The binder, a nanobody, covers a row of β-strands and adjoining loops on Ras suppressor protein 1 (UniProt Q01730), a leucine-rich repeat protein. This surface mixes hydrophobic and aromatic side chains with polar and charged ones.

Target sequence: SKSLKKLVEESREKNQPEVDMSDRGISSMLDVNGLFSLAHITQLVLSHNKLTTVPPNVAELKNLEVLNFFNNQIEELPTQISSLQKLKHLNLGMNRLNTLPRGFGSSRLLEVLELTYNNLNEHSLPGNFFYLTTLRALYLSDNDFEILPPDIGKLTKLQILSLRDNDLISLPKEIGELTQLKELHIQGNRLTVLPPELGNLDLTGQKQVFKAENNPWVTPIADQFQLGVSHVFEYIRSETYKYLYGRHMQANPEPPKKNNDKSKKISRKPLAAKNK

Starting nanobody: QGQLVESGGGLVQPGGSLRLSCADAGFTFDLYAMAWYRQAPGKERELVARITYGGRTNYADFVKGRFTISRDNAKSTLYLQMNSLKPEDTAMYYCAATKYTEWDLRPTSYDYWGQGTRVTVSA

Predicted starting complex, target first:
Amino acid sequence: SKSLKKLVEESREKNQPEVDMSDRGISSMLDVNGLFSLAHITQLVLSHNKLTTVPPNVAELKNLEVLNFFNNQIEELPTQISSLQKLKHLNLGMNRLNTLPRGFGSSRLLEVLELTYNNLNEHSLPGNFFYLTTLRALYLSDNDFEILPPDIGKLTKLQILSLRDNDLISLPKEIGELTQLKELHIQGNRLTVLPPELGNLDLTGQKQVFKAENNPWVTPIADQFQLGVSHVFEYIRSETYKYLYGRHMQANPEPPKKNNDKSKKISRKPLAAKNK
Amino acid sequence: QGQLVESGGGLVQPGGSLRLSCADAGFTFDLYAMAWYRQAPGKERELVARITYGGRTNYADFVKGRFTISRDNAKSTLYLQMNSLKPEDTAMYYCAATKYTEWDLRPTSYDYWGQGTRVTVSA
Repeated sequence: SKSLKKLVEESREKNQPEVDMSDRGISSMLDVNGLFSLAHITQLVLSHNKLTTVPPNVAELKNLEVLNFFNNQIEELPTQISSLQKLKHLNLGMNRLNTLPRGFGSSRLLEVLELTYNNLNEHSLPGNFFYLTTLRALYLSDNDFEILPPDIGKLTKLQILSLRDNDLISLPKEIGELTQLKELHIQGNRLTVLPPELGNLDLTGQKQVFKAENNPWVTPIADQFQLGVSHVFEYIRSETYKYLYGRHMQANPEPPKKNNDKSKKISRKPLAAKNK
Repeated sequence: QGQLVESGGGLVQPGGSLRLSCADAGFTFDLYAMAWYRQAPGKERELVARITYGGRTNYADFVKGRFTISRDNAKSTLYLQMNSLKPEDTAMYYCAATKYTEWDLRPTSYDYWGQGTRVTVSA
């Protein structure tokens, strides 16, 4: 593989818009000489490195459309990340984030946000997070969410929402406002009931994905899952279920116990590049 | 439940060309990274080429510039243009899709797989 110096030089000399610095043992972006002078680049890949922070200098890469920090050790992001106004795809999966910076929702074109395998919860989201109304895919799997804020309904362009393996005890009724949703992944949570408004969505067809296994569903819902996803949606749209749901919420039952074994957090090991 | 369907395989002479297509019936095609894999009889499945949802490509070393992966998001279709075919390229060719980004290169990371299309390059 080429040295980091050579990658930077080639990009500058040949005006190459895409730079891949994955799996290079990089501990700081500031150690990559000339990186921030590459104002022309539209894609930067820094996956599988050892980054613990992202410097404010990332904002100097004004033309970035794709920024990939997958599988690093990043603990926090600079507020300047949101000044990347051309950014469409941001991958922060497999990091150590427990918060997102103030103003994070100011990115005007963001379509894909990957936050899988971090330490986020509902309090980690800044106040303007749900201004990201251009989002088409939001991946929050393997975090520590216990609730999904009702403002999720503002993200009306979402086509994919993944909440797999969190600690969710409920879904807000506003989930039914996501009329463009094609994939919903809620498996591996503490969900006992579904809001009837979920029935507003078309998630049962051949072009859709609804995954909800490994939840402590109440018996009437669990029985429908045994018959198939289409039966679940038929049921939650029924007046019988709306009554049951209202009674369930009024009773306000104690949520199922959490899985206290947090040792399942994924190791942050670099992946070796292989031709497979 | 998104479904991938490959086509364009067939019998070809050495040095010939084929264009494989992979159609996705799902609505979220442009939000997936896509790949072509192949499996010859008695061998393990191996990566041929991959393309991110942003269009970045990567090729196995044995391709050596002979194949080109591309995608048409408006048509929800993935392509593999295969030129200068050799008998060793004989295999079942599969398309695959994953929602994780361009750096999950392991086969177990792919959410969807097609049924395959056969390519035979006569000796």

Every outcome comes from a computed assessment of a predicted structure, and none has been confirmed by experiment. Numbering is sequential along each chain, without an antibody scheme. Each round mutates the parent sequence, the best nanobody so far.

## Round 1

K99L, in CDR3, ranks level with the parent sequence and is not kept. Leucine retains lysine's packing against target Y139, adds a backbone hydrogen bond there and reaches target I160 and H185. The pose shifts, and the extra contacts bring no net predicted benefit.

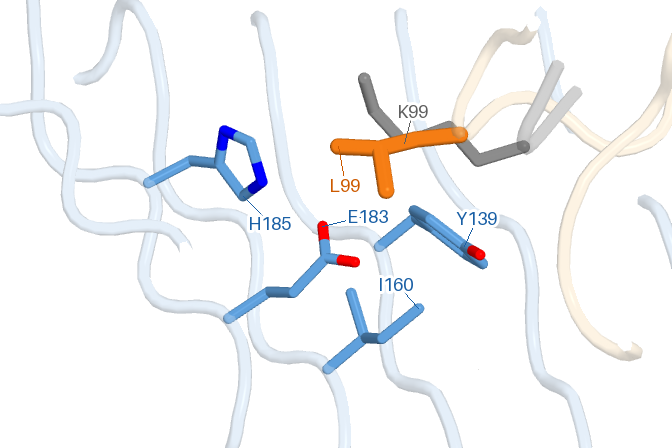
K99L beside target Y139, I160 and H185, with the old side chain gray, the new one orange and target residues blue. In every panel, a dashed line is a polar contact in that particular model; the discussion ignores those that don't recur across predictions.

## Round 2

F62S with S109E leaves the ranking essentially unchanged, and neither is retained. Framework position 62 has no stable target contact as either residue. In CDR3, E109 gains packing against target L271, to no evident advantage.

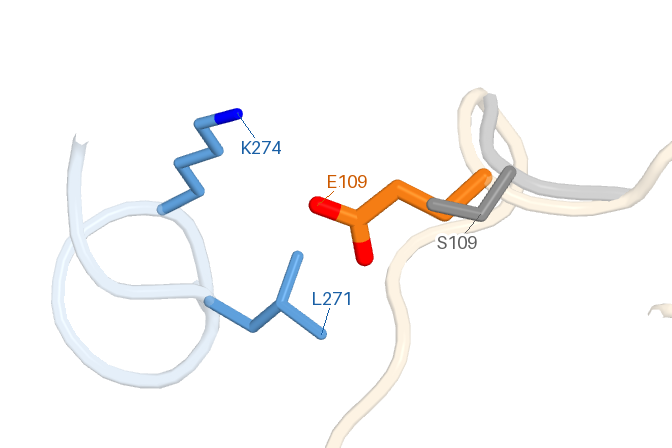
S109E with target L271 and K274.

## Round 3

K99R with W103Y performs much like the parent sequence, which stays. Arginine still packs against target Y139 and forms a salt bridge with target E114, a gain that nearby target R164 may offset by repulsion. The smaller Y103 keeps target V45 and N68 but loses S47.

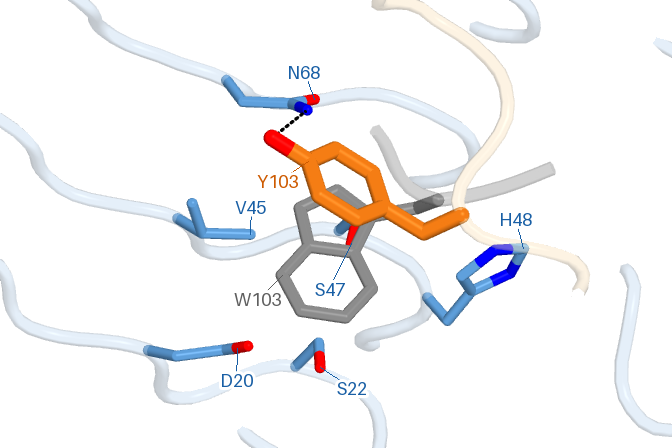
W103Y with target V45, S47 and N68.

## Round 4

E102P with W103Y underperforms in silico and is dropped. Proline loses glutamate's glancing contacts, while Y103 settles against target V66 and N68 in a shifted pose. Since W103Y is tolerated in round 3, proline is the likelier cause, perhaps by constraining the CDR3 backbone.

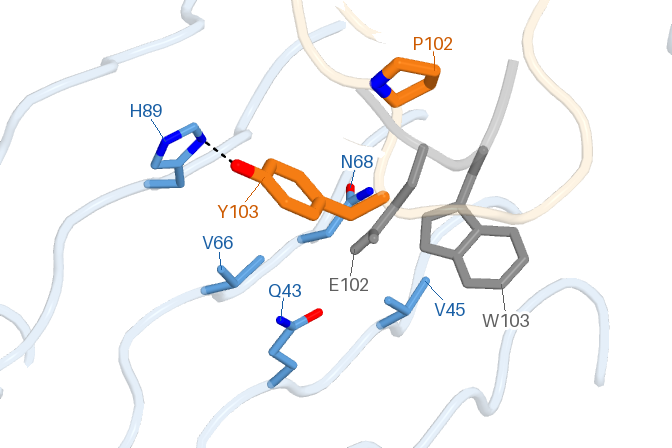
E102P and W103Y near target V66 and N68, with the old binder overlaid on the new pose.

## Round 5

G54E with R106L ranks higher and becomes the parent sequence. In CDR2, where glycine only grazes target Q43, E54 makes a backbone hydrogen bond to it and packs against target V66. L106 rests against target K269 and removes a positive charge that sat near target K276. Added packing or relieved repulsion could each contribute.

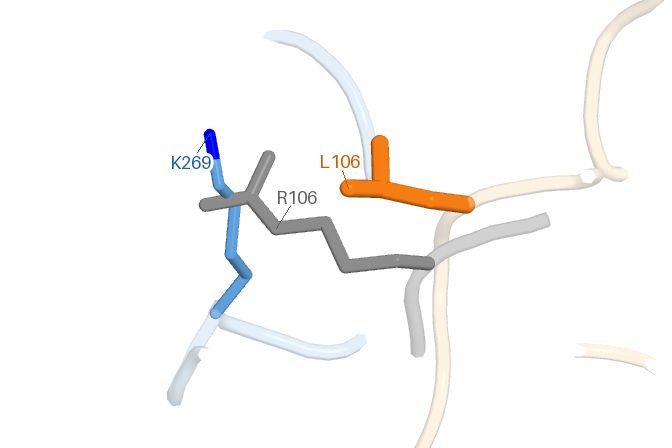
R106L beside target K269, with the old binder overlaid on the new pose.

## Round 6

F27D with D104R is expected to give a weaker binder and is discarded. In CDR1, F27 packs against target K182 and K207; aspartate forms a salt bridge with the former but loses the latter. Position 104 stays marginal, and binder T101 loses its hydrogen bond to target N91. The new charge pair apparently cannot compensate.

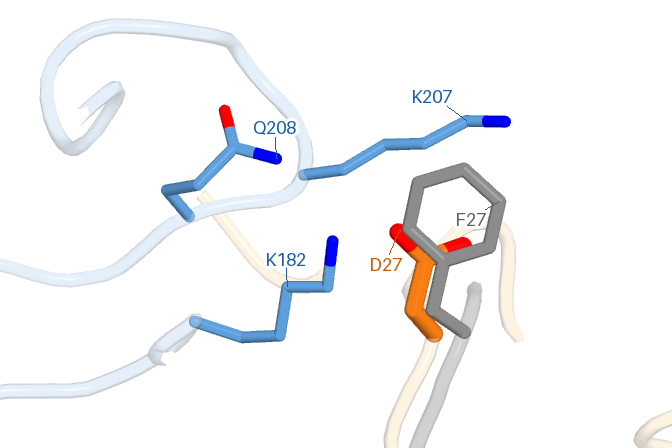
F27D with target K182 and K207.

## Round 7

F27D, L31F and D104W together rank far lower and are rejected. No reliable pose emerges, so new contacts cannot explain the result. Binder L31 ordinarily nestles among target R136, Q159 and I160, where a bulkier ring might fit poorly.

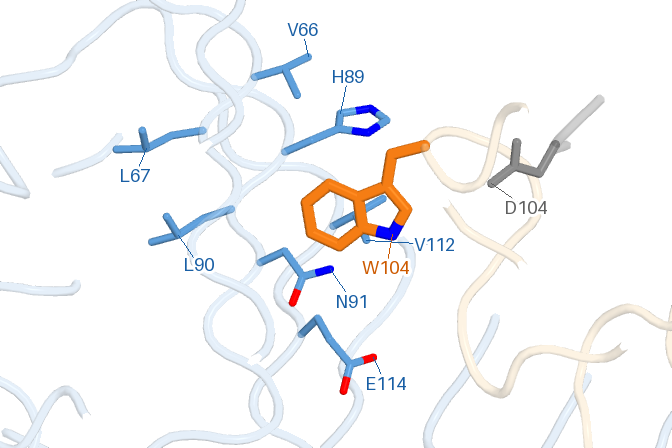
D104W with target H89, N91 and V112, with the old binder overlaid on the new pose.

## Round 8

T101Q makes little difference in silico and is not adopted. Glutamine gives up threonine's hydrogen bond to target N91 and its packing against target Y139. New hydrogen bonds from binder Q1 to the target backbone may compensate in the shifted pose.

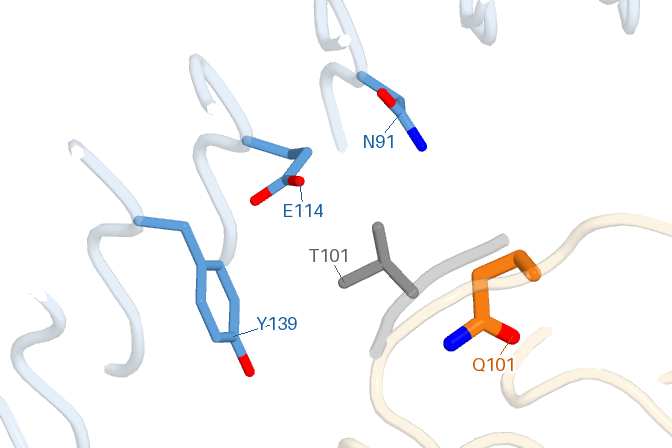
T101Q with target N91, E114 and Y139.

## Round 9

With Y100W, the design is about as likely to bind, by the model, and the parent sequence stands. Tyrosine has no persistent contact, whereas tryptophan spreads across target F70, M94, T116, Y117 and K274. However, the pose moves and binder T28 and K99 lose some packing, possibly cancelling the gain.

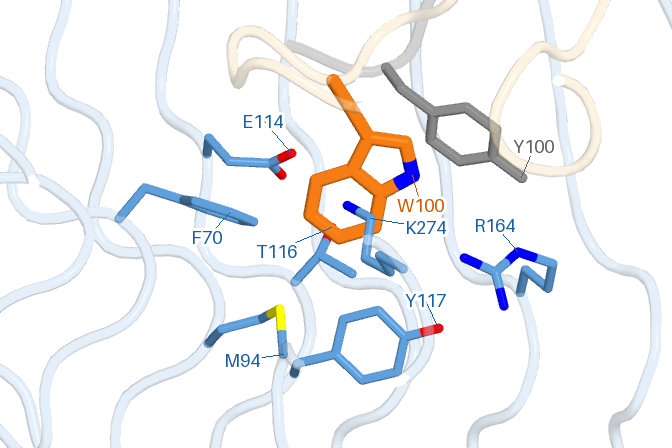
Y100W with target F70, M94, T116 and Y117.

## Round 10

E54G, E102Y and L106R slightly underperform in silico and are set aside. Two of these undo round 5, removing contacts with target Q43, V66 and K269. Binder E102 by now hydrogen-bonds to target S47 and N68 and packs against F70, while tyrosine only brushes the surface. Any of these losses could matter.

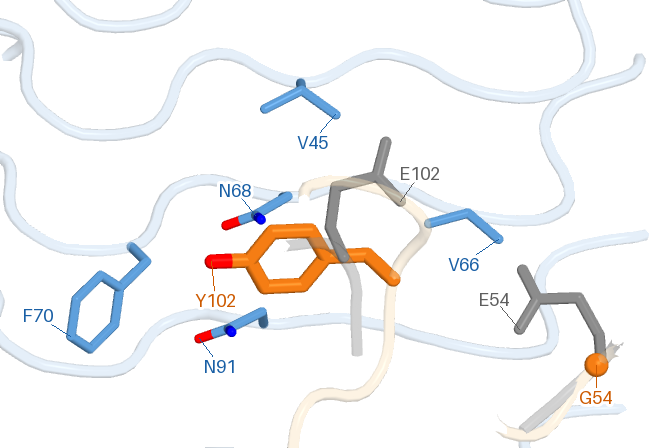
E102Y and E54G near target V45, V66 and N68, with the old binder overlaid on the new pose.

## Round 11

K99L, D104W and S109E rank slightly higher, and all carry forward. L99 keeps its packing against target Y139, loses the backbone hydrogen bond and exchanges target H185 for I160. Unlike the barely engaged aspartate, W104 lies against target R268, which E109 also grazes. Aromatic rings pair well with arginine, but no mutation here can be credited alone.

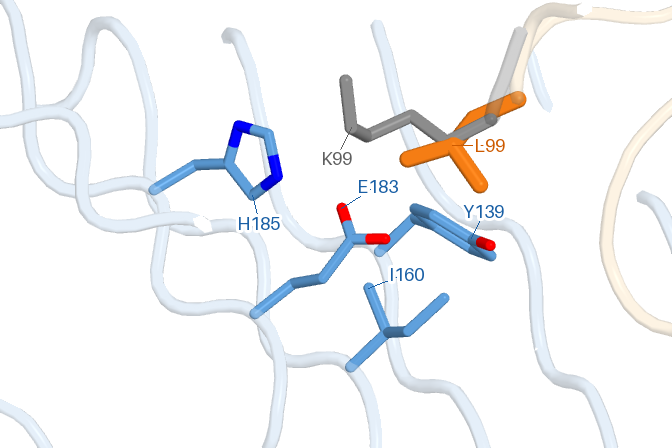
K99L with target Y139, I160 and H185.

## Round 12

F62S, L99F, W103P, L105D and T108S together outperform the parent sequence in silico and replace it. F99 extends leucine's contacts with target Y139 and I160 to S162 and H185, suggesting that a ring fills this patch better. Binder T101 also gains a hydrogen bond to target E114. The other new residues make no lasting contact, though those in CDR3 may reshape the loop.

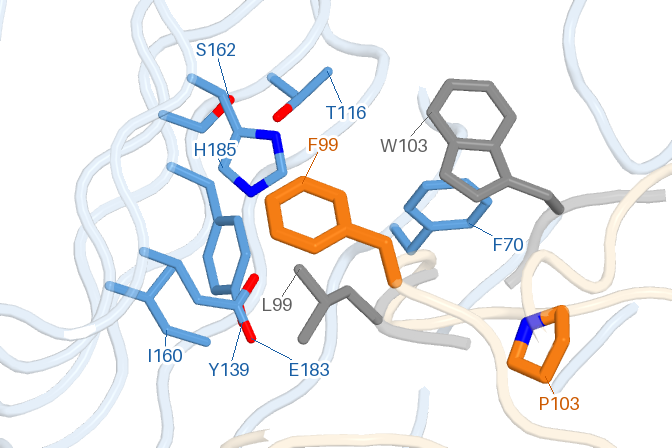
L99F and W103P with target F70, Y139, I160, S162 and H185.

## Round 13

F27D, F99L and Y100F yield a slightly weaker predicted binder and are not kept. L99 loses the ring's contact with target S162. D27, replacing a now loosely engaged phenylalanine, again pairs with target K182, and F100 packs against target R164 and R268 where tyrosine made little contact. These additions seem insufficient to offset the losses.

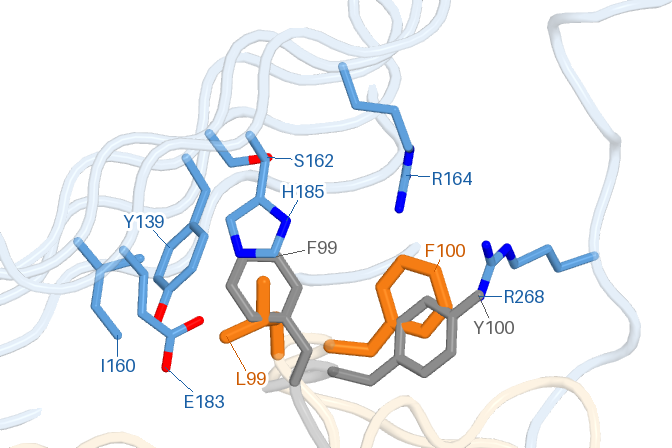
F99L and Y100F with target Y139, S162, R164 and R268.

## Round 14

Y32Q with E102L is far less likely to bind, by the model, and is rejected. Q32 preserves the hydrogen bond to target E183 but loses tyrosine's packing against it. Conversely, L102 still packs against target F70, but its side chain cannot hydrogen-bond to target N68. Each original residue does both jobs, which may explain the large drop.

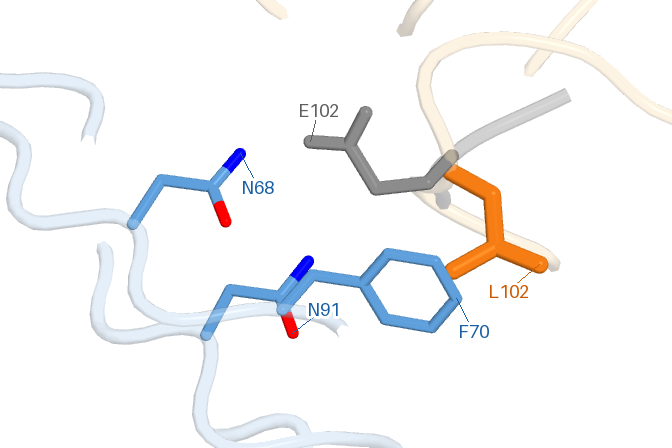
E102L with target N68, F70 and N91.

## The resulting design

The best design comes from round 12 and ranks far above the start, with moderate confidence in its predicted interface. It carries G54E, F62S, K99F, W103P, D104W, L105D, R106L, T108S and S109E.

Final nanobody: QGQLVESGGGLVQPGGSLRLSCADAGFTFDLYAMAWYRQAPGKERELVARITYEGRTNYADSVKGRFTISRDNAKSTLYLQMNSLKPEDTAMYYCAATFYTEPWDLPSEYDYWGQGTRVTVSA

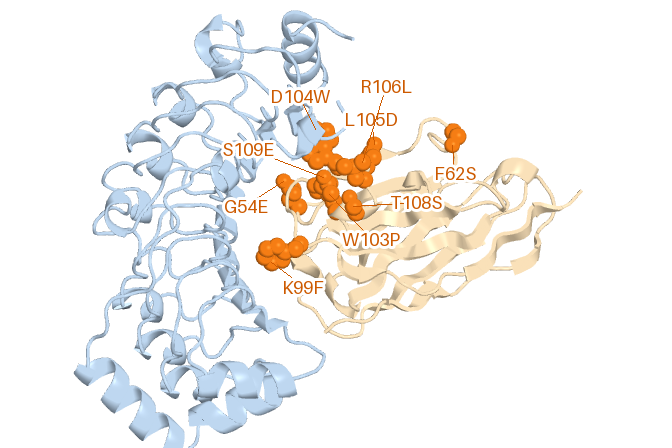
The final complex, with the target pale blue, the binder pale orange and side chains that differ from the start as orange spheres.

Because most mutations arrive in groups, individual preferences are inferred. In CDR3, the predictions favor an aromatic ring at 99 against target Y139, I160, S162 and H185, and a glutamate at 102 that both bonds to target N68 and packs against F70. Binder W104 covers target H48 and L271, while binder T101 bonds to target N91 and E114, although glutamine is tolerated there in an earlier parent sequence.

In CDR1, the favored arrangement has acidic D30 facing target R136, aliphatic L31 against target A137 and I160, and aromatic, hydrogen-bonding Y32 at target E183. In CDR2, Y53 lies against target H89 and V112, and the long side chains of E54 and R56 cover target V66 and V45.

The predictions disfavor designs that put aspartate at binder position 27, replace L31, Y32 or E102, or restore G54 and R106 together. Extra contacts alone are not enough: the favored designs add packing while keeping the CDR1 and E102 interactions in place.